# Shaping a minibinder against a Sourvirus helix-turn-helix protein

The surface this binder covers combines a strand and loop rich in basic residues, the start of a helix, a loop bearing histidine and glutamate, and an arginine-containing loop near the chain's end. It belongs to a helix-turn-helix DNA binding domain protein from an unclassified Sourvirus. All structures and effects on binding described here are computed predictions, not laboratory measurements.

Target sequence: MSVMDLDTTTLAEARAWLEDRLDDGAPCPCCEQNVKVYRRKITSPMARGLLRQYREVGRRPAHSASLVKAETHEFSQLAWWNLITEEPGRREDGGRAGWWSITPAGEQFALGHTRLPKYAHIYDGRVLDLDEGGETVDIHDALGARFHYGDLMAGV

Starting binder, 63 residues: MSEFFKEFRNSDNLYEKLEDYYEKLFKEAIKAGGRDSEEFKRVDKEYDEDAQFVKDYLERLRR

The two are predicted to dock like this:
Amino acid sequence: MSVMDLDTTTLAEARAWLEDRLDDGAPCPCCEQNVKVYRRKITSPMARGLLRQYREVGRRPAHSASLVKAETHEFSQLAWWNLITEEPGRREDGGRAGWWSITPAGEQFALGHTRLPKYAHIYDGRVLDLDEGGETVDIHDALGARFHYGDLMAGV
Amino acid sequence: MSEFFKEFRNSDNLYEKLEDYYEKLFKEAIKAGGRDSEEFKRVDKEYDEDAQFVKDYLERLRR
Repeated sequence: MSVMDLDTTTLAEARAWLEDRLDDGAPCPCCEQNVKVYRRKITSPMARGLLRQYREVGRRPAHSASLVKAETHEFSQLAWWNLITEEPGRREDGGRAGWWSITPAGEQFALGHTRLPKYAHIYDGRVLDLDEGGETVDIHDALGARFHYGDLMAGV
Repeated sequence: MSEFFKEFRNSDNLYEKLEDYYEKLFKEAIKAGGRDSEEFKRVDKEYDEDAQFVKDYLERLRR
């Protein structure tokens, strides 16, 4: 399909057309802006932020933007792998903007028990899917050579 | 302008490029003299400076 006809195309068809073309970028058929799917991985700062929050509060909600600002400014991207979840609304000071808790999956990854697909496929700031069947990483891989897992978890 | 930024400033995945670039340098520094070496400390400082520069640059692009 070389040119998409927007008058007759479903949302599902538009997504399929775009997926074939997103690695290299393509004009958006709706607005002619260039659209691209990004491949993103858990970076060392993000992994350190996860460990810092887990060490400080476990799975309890925290204002993560304040708690882990020394580690990362991209903490929220961990949600793309379902490692954290945003708190829904105010109850007891939880659930406002910037408040996150670590999910069960996030806990298992932080403890070194699981591996995840290395890459998430991101469009317009939203995760489309994970690179299932591709390369995987654990917490040690995500931290990289700069940091030791044991040192970061020390003091518990 | 850092060597990292001269090479990668037009990348659409600049944070990932930053992490990959510095992972190589950290591995080399560790091999050469360990985590307490002056080379490791130099690379560590350069990473912090480039990471801050990338953050500031991307925030300006977003308005």

The binder meets the target through its second and third helices and the loop between them. Each candidate adds mutations to the incumbent, the best design so far, and is compared with it.

## Candidate 1

Q: What happens with E19R in helix 2 and K55V in helix 3?

A: The pair is predicted to bind worse. In the incumbent, Glu19 rests against the target's Thr43 and Pro45, and Lys55 against its His73. The candidate has no reliable placement. An arginine near the target's Lys41 may be repelled, but neither mutation is isolated.

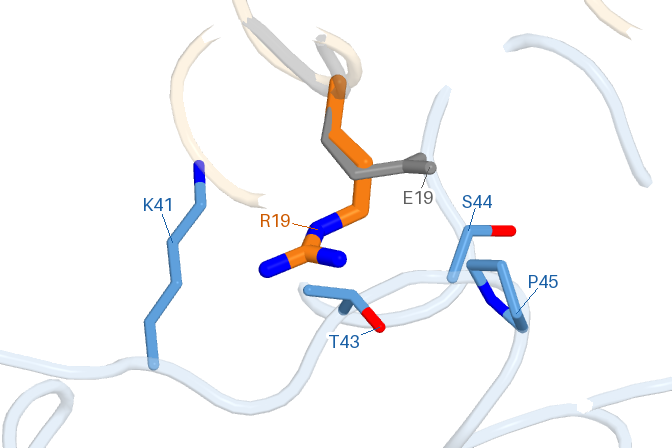
E19R, overlaid on the earlier pose near target Lys41, Thr43, Ser44 and Pro45, with the old side chain gray, the new one orange and target residues blue. Throughout, dashed lines are the polar contacts of just the one model drawn; the text follows the consensus of the predictions, so the two can differ.

## Candidate 2

Q: Does E59D, late in helix 3, make a difference?

A: Predicted binding is essentially unchanged, and the incumbent stays. Neither acid makes lasting contact with the target, and the charge is conserved.

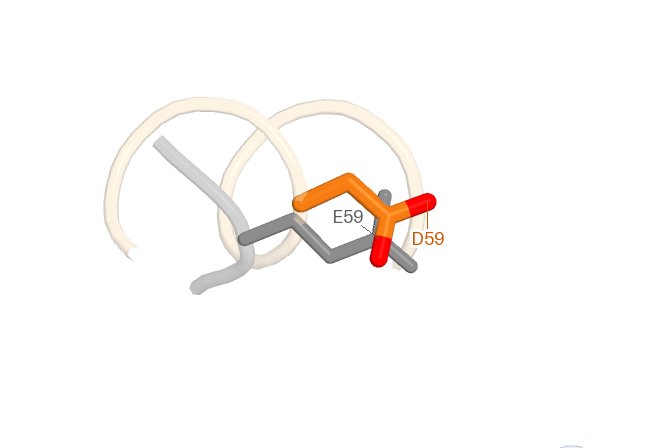
E59D, with no target residue near enough to draw.

## Candidate 3

Q: How do E16D and K55A fare?

A: They come out ahead in the prediction and form the new incumbent. The binder's Glu16 simply lay against target Lys41, whereas the shorter Asp16 forms salt bridges with Arg39 and Lys41 and hydrogen-bonds to Tyr119. Ala55 still touches the target's His73.

The binder's Asn13, Tyr15 and Lys27 also gain contacts, while its Asp20 loses a salt bridge to Lys41. Better charge pairing at position 16 is a plausible cause, though K55A may contribute.

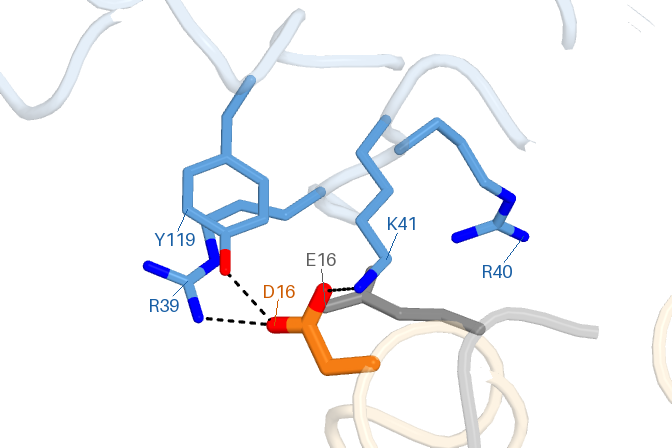
E16D beside target Arg39, Arg40, Lys41 and Tyr119.

## Candidate 4

Q: What follows from D12E and A51Y?

A: They are predicted to strengthen binding greatly, and both are carried forward. In the incumbent, neither position holds a steady contact. Glu12 now just grazes the target's Lys36 and Tyr38. Tyr51, in helix 3, lies against target Pro45 and His73 and hydrogen-bonds to Thr72, Glu74 and the His73 backbone.

The binder shifts, and its Asp16 gives up the salt bridges to Arg39 and Lys41. Tyrosine, with a ring for packing and a polar tip, probably supplies much of the gain, but it is not tried alone.

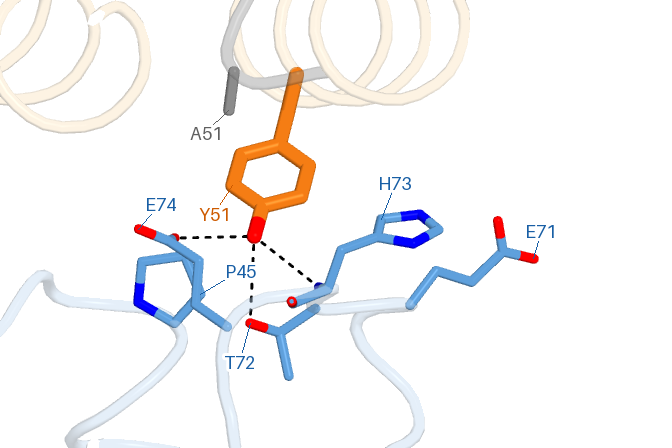
A51Y among target Pro45, Glu71, Thr72, His73 and Glu74.

## Candidate 5

Q: What do Y15K and R35F do?

A: They are expected to hurt badly. The incumbent's Tyr15 leans on target Glu74, and its loop residue Arg35 hydrogen-bonds to the backbone of target Ala145 and Arg146. A phenylalanine side chain cannot make those bonds, and lysine lacks tyrosine's flat ring. Either loss might explain why no dependable pose emerges.

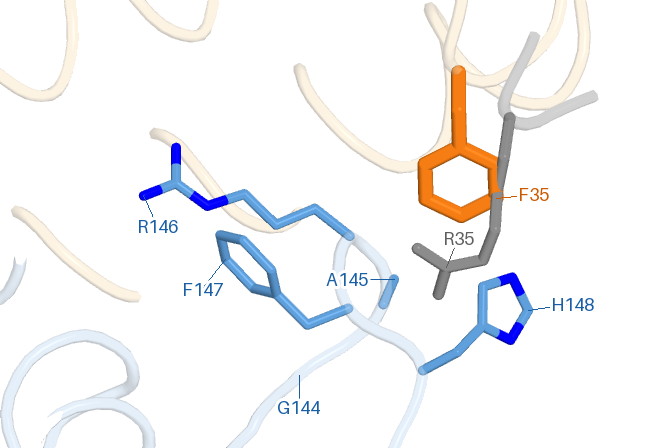
R35F beside the target loop from Gly144 to His148.

## Candidate 6

Q: What if the acids trade places, with D16E and E19D?

A: The swap comes out behind in the prediction. The incumbent's Asp16 now forms a salt bridge with target Arg40 and a hydrogen bond to the Lys41 backbone. Glu16 loses both, though it still touches Lys41 and reaches Tyr119.

At binder position 19, aspartate keeps the hydrogen bonds to target Ser44 and adds a salt bridge to Lys41. The losses at position 16 appear to outweigh that addition.

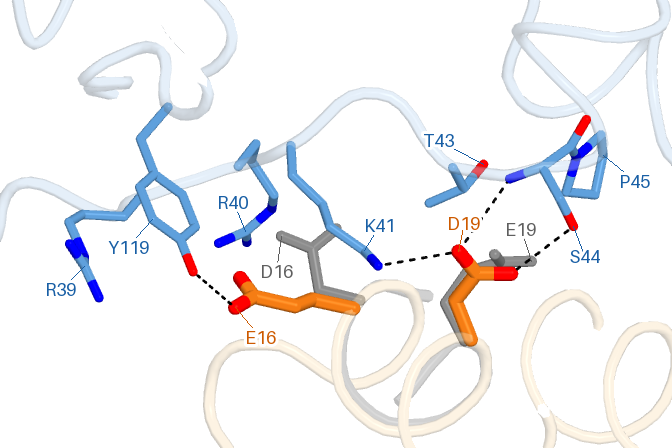
D16E and E19D along target residues Arg39 to Pro45, with Tyr119.

## Candidate 7

Q: How does the binder respond to E12L and E23R?

A: The combination is predicted to be very damaging, leaving no credible pose. The incumbent's Glu12 only brushes the target, but its Glu23 sits against target Gly144 and Ala145 and hydrogen-bonds to the Ala145 backbone. A long, positive arginine may fit poorly there, although the leucine could share the blame.

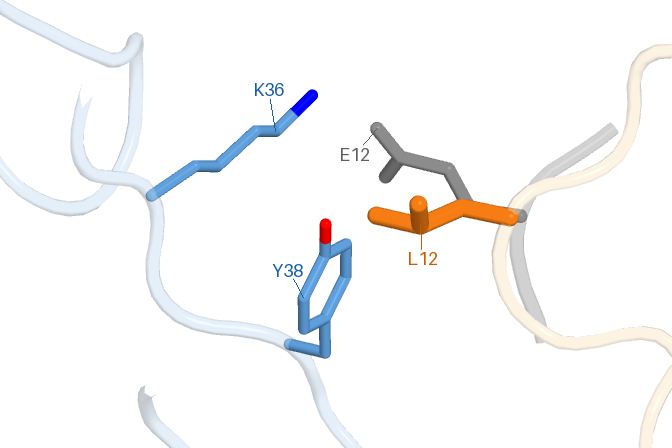
E12L, overlaid on the earlier pose near target Lys36 and Tyr38.

## Candidate 8

Q: Where do D20Y and A55N lead?

A: They are predicted to weaken binding. The incumbent's Asp20 again pairs with target Lys41, while Tyr20 finds no stable partner. Asn55 trades alanine's contact with target His73 for a hydrogen bond to Glu74. The binder shifts, and its Tyr15 leaves Glu74 for Lys41 and Thr43. The new hydrogen bond seemingly fails to repay the lost salt bridge and the rearrangement.

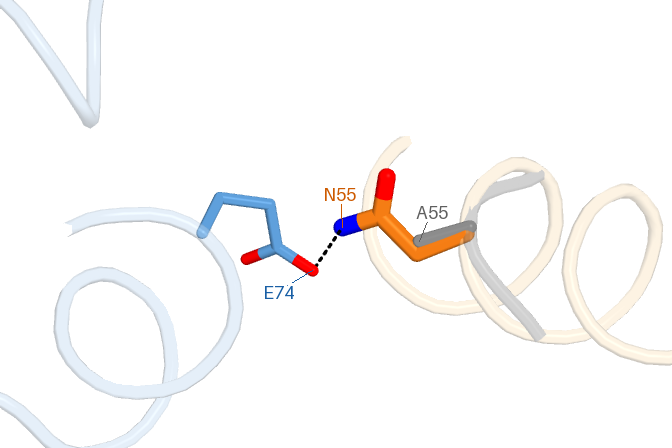
A55N near target Glu74, with the old binder overlaid on the new pose.

## Candidate 9

Q: What is the effect of R35K with Y51Q?

A: This candidate is predicted to bind far worse and cannot be placed with confidence. Lysine keeps the charge of the binder's Arg35 but lacks the branched head suited to bonding with the target backbone at Ala145 and Arg146. Glutamine is polar but has no ring to lay against target Pro45 and His73. Either change could be responsible.

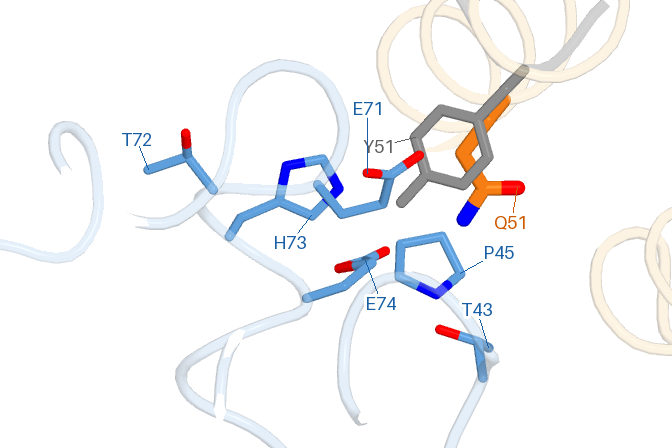
Y51Q near target Thr43, Pro45 and Glu71 to Glu74.

## Candidate 10

Q: What about E19D alone?

A: It is expected to help, and joins the incumbent. Like the glutamate, Asp19 nestles against target Lys41, Thr43 and Ser44, hydrogen-bonding to both the side chain and backbone of Ser44. With a shift in pose, it also forms a salt bridge to Lys41, so the shorter acid seems to place its charge better. This points to D16E as the liability in candidate 6.

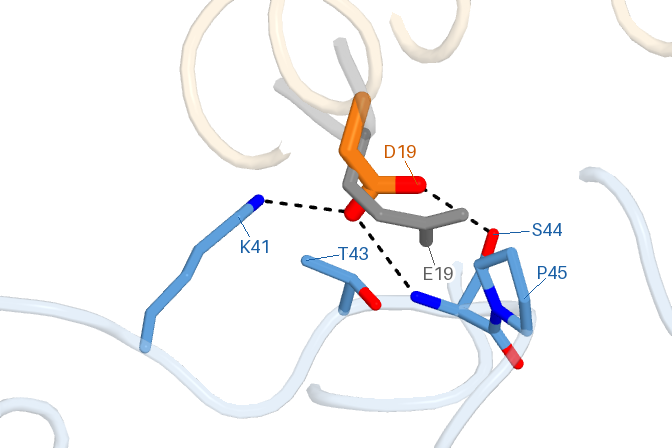
E19D near target Lys41, Thr43, Ser44 and Pro45, with the old binder overlaid on the new pose.

## Candidate 11

Q: What comes of E23D and D48K?

A: They are predicted to be tolerated, with no clear gain, so neither is kept. Asp23 retains the hydrogen bond to the target's Ala145 backbone but loses glutamate's packing. Lys48, in helix 3, replaces a salt bridge to target Arg146 with neighbouring positive charges. As the pose shifts, new contacts may compensate, including a bond from the binder's Arg35 to the target's Phe147 backbone.

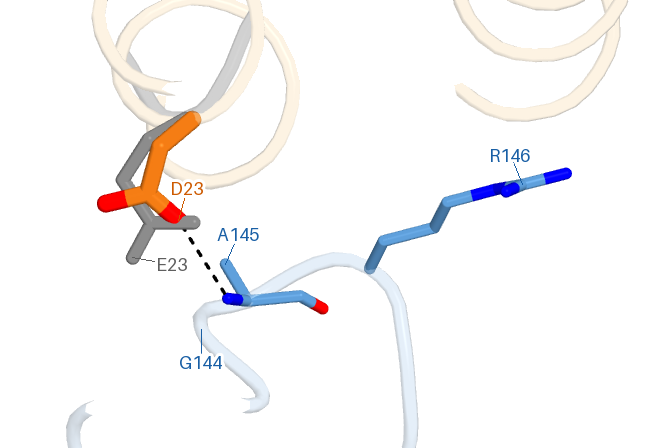
E23D beside target Gly144, Ala145 and Arg146.

## Candidate 12

Q: How does D19G compare with the incumbent?

A: It falls behind in the prediction. Without a side chain, binder position 19 loses its hold on target Lys41, Thr43 and Ser44, and the pose moves. This supports a real role for the aspartate, although glycine may also loosen the helix.

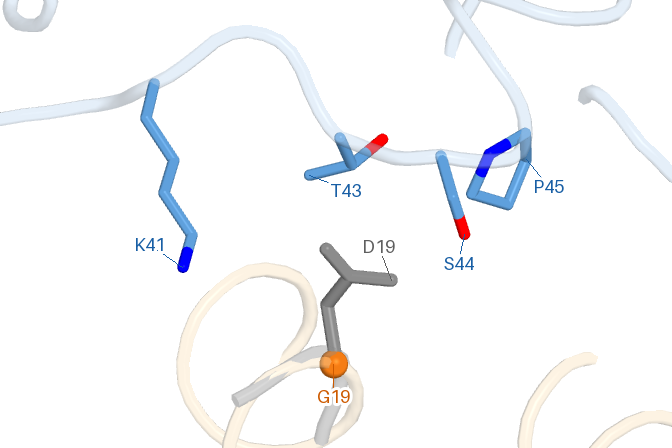
D19G near target Lys41, Thr43, Ser44 and Pro45.

## Candidate 13

Q: What results from D16Y and D19T?

A: Together they are predicted to weaken binding sharply. Tyr16 lies against target Arg40, Lys41 and Thr43 without aspartate's salt bridge or backbone hydrogen bond. Thr19 touches only Thr43, losing the bonds to Lys41 and Ser44. The binder shifts, suggesting that packing cannot substitute for negative charge along this basic stretch.

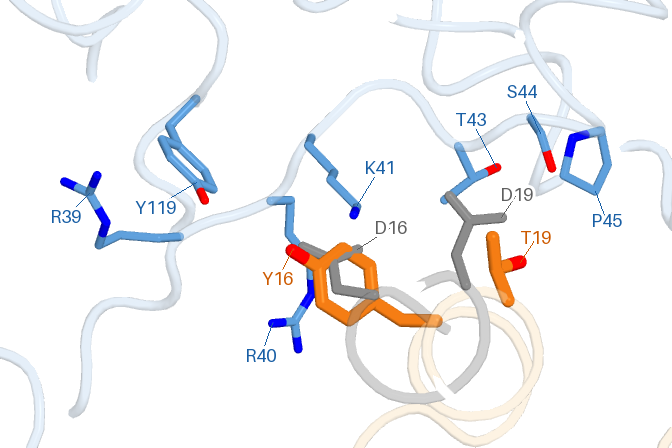
D16Y and D19T along target residues Arg39 to Pro45, with Tyr119.

## Candidate 14

Q: How do N10V, in the loop before helix 2, and E23T perform?

A: They are expected to hurt. The binder adopts a different pose, in which Val10 meets target Leu6, Thr9 and Leu11 and makes a backbone hydrogen bond with Thr9. Asn10 had no steady partner. Meanwhile Thr23 scarcely reaches target Ala145 and loses glutamate's backbone bond. The new hydrophobic contact apparently does not make up for disturbing the earlier fit.

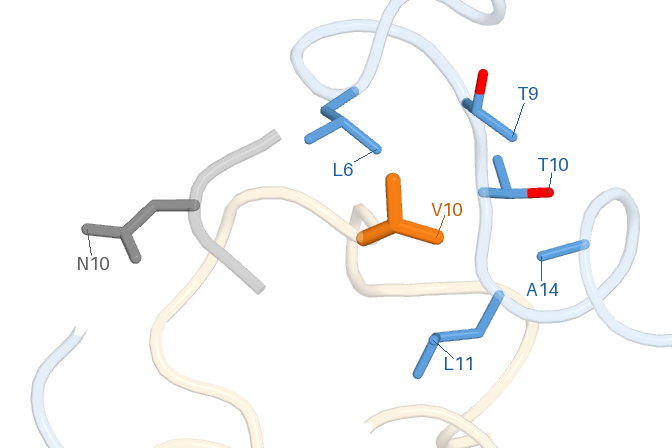
N10V near target Leu6, Thr9, Thr10, Leu11 and Ala14, with the old binder overlaid on the new pose.

## Candidate 15

Q: Do L14V and R60D matter?

A: They are predicted to be highly damaging. Neither position steadily touches the target before or after, so direct contacts do not explain the result. The pose does shift, and the binder's Asp16 switches its salt bridge from target Arg40 to Lys41. Valine, a poorer helix former than leucine, might alter the binder's own structure.

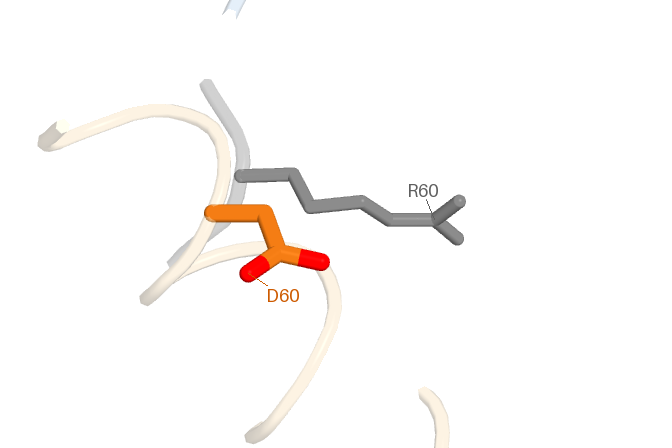
R60D, with the old binder overlaid on the new pose and no target residue near enough to draw.

## Candidate 16

Q: What does D48K do by itself?

A: Predicted binding stays about level, and the incumbent stands. Lys48 again gives up the salt bridge and sits near the like charge of target Arg146. The binder shifts, its Arg35 gaining a bond to the Phe147 backbone while its Asp19 loses one to the Ser44 side chain. The salt bridge appears dispensable, perhaps because the binder's Asp44 also pairs with Arg146.

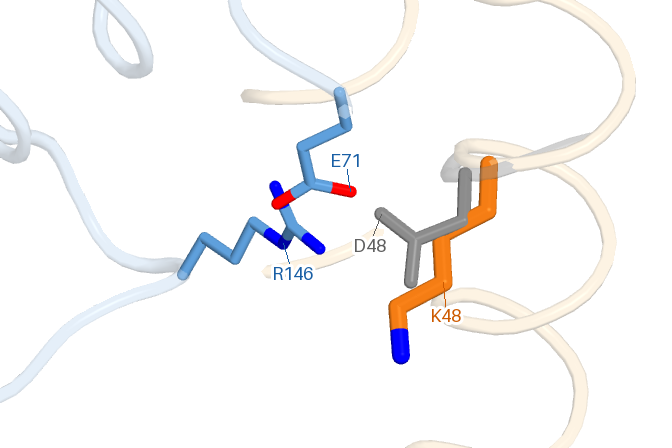
D48K near target Glu71 and Arg146.

## The resulting design

The best design is candidate 10, carrying D12E, E16D, E19D, A51Y and K55A. It is predicted to bind far better than the starting binder, with a confidently modelled interface.

Final sequence: MSEFFKEFRNSENLYDKLDDYYEKLFKEAIKAGGRDSEEFKRVDKEYDEDYQFVADYLERLRR

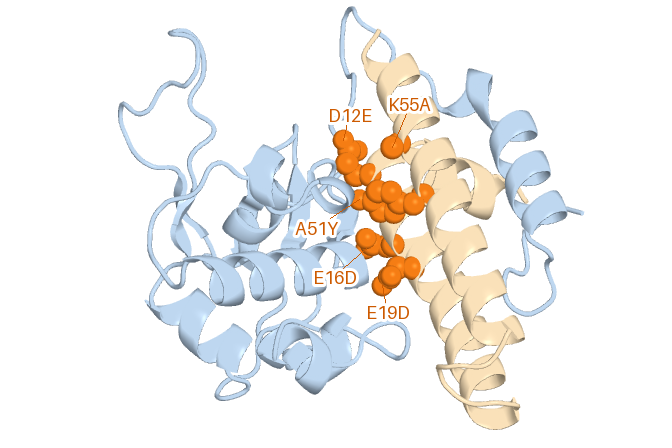
The final complex, with the target pale blue, the binder pale orange and side chains that differ from the start as orange spheres.

## What this target wants

The predictions favor short acids facing the target's basic stretch: the binder's Asp16 at Arg40, and its Asp19 at Lys41 and Ser44. The binder's Asp20 also pairs with Lys41. They favor a tyrosine at binder position 51, against target Pro45, His73 and Glu74, with a small Ala55 nearby and Tyr15 resting on Glu74.

At the target's Ala145 and Arg146, the favored design uses Arg35 and an acid at position 23 to bond with the backbone. The binder's Phe26, Phe40, Tyr47 and Asp44 surround Arg146, though none of these is varied. Reversing the charge at position 48 is predicted to be tolerated.

The predictions argue against lengthening Asp16 or removing the acid at position 19. Replacing Tyr15, Asp20, Arg35 or Tyr51, or the acid at 23, also looks risky, although that evidence comes from paired mutations. Even residues away from the interface deserve care, since changing Leu14 and Arg60 together carries a large predicted cost.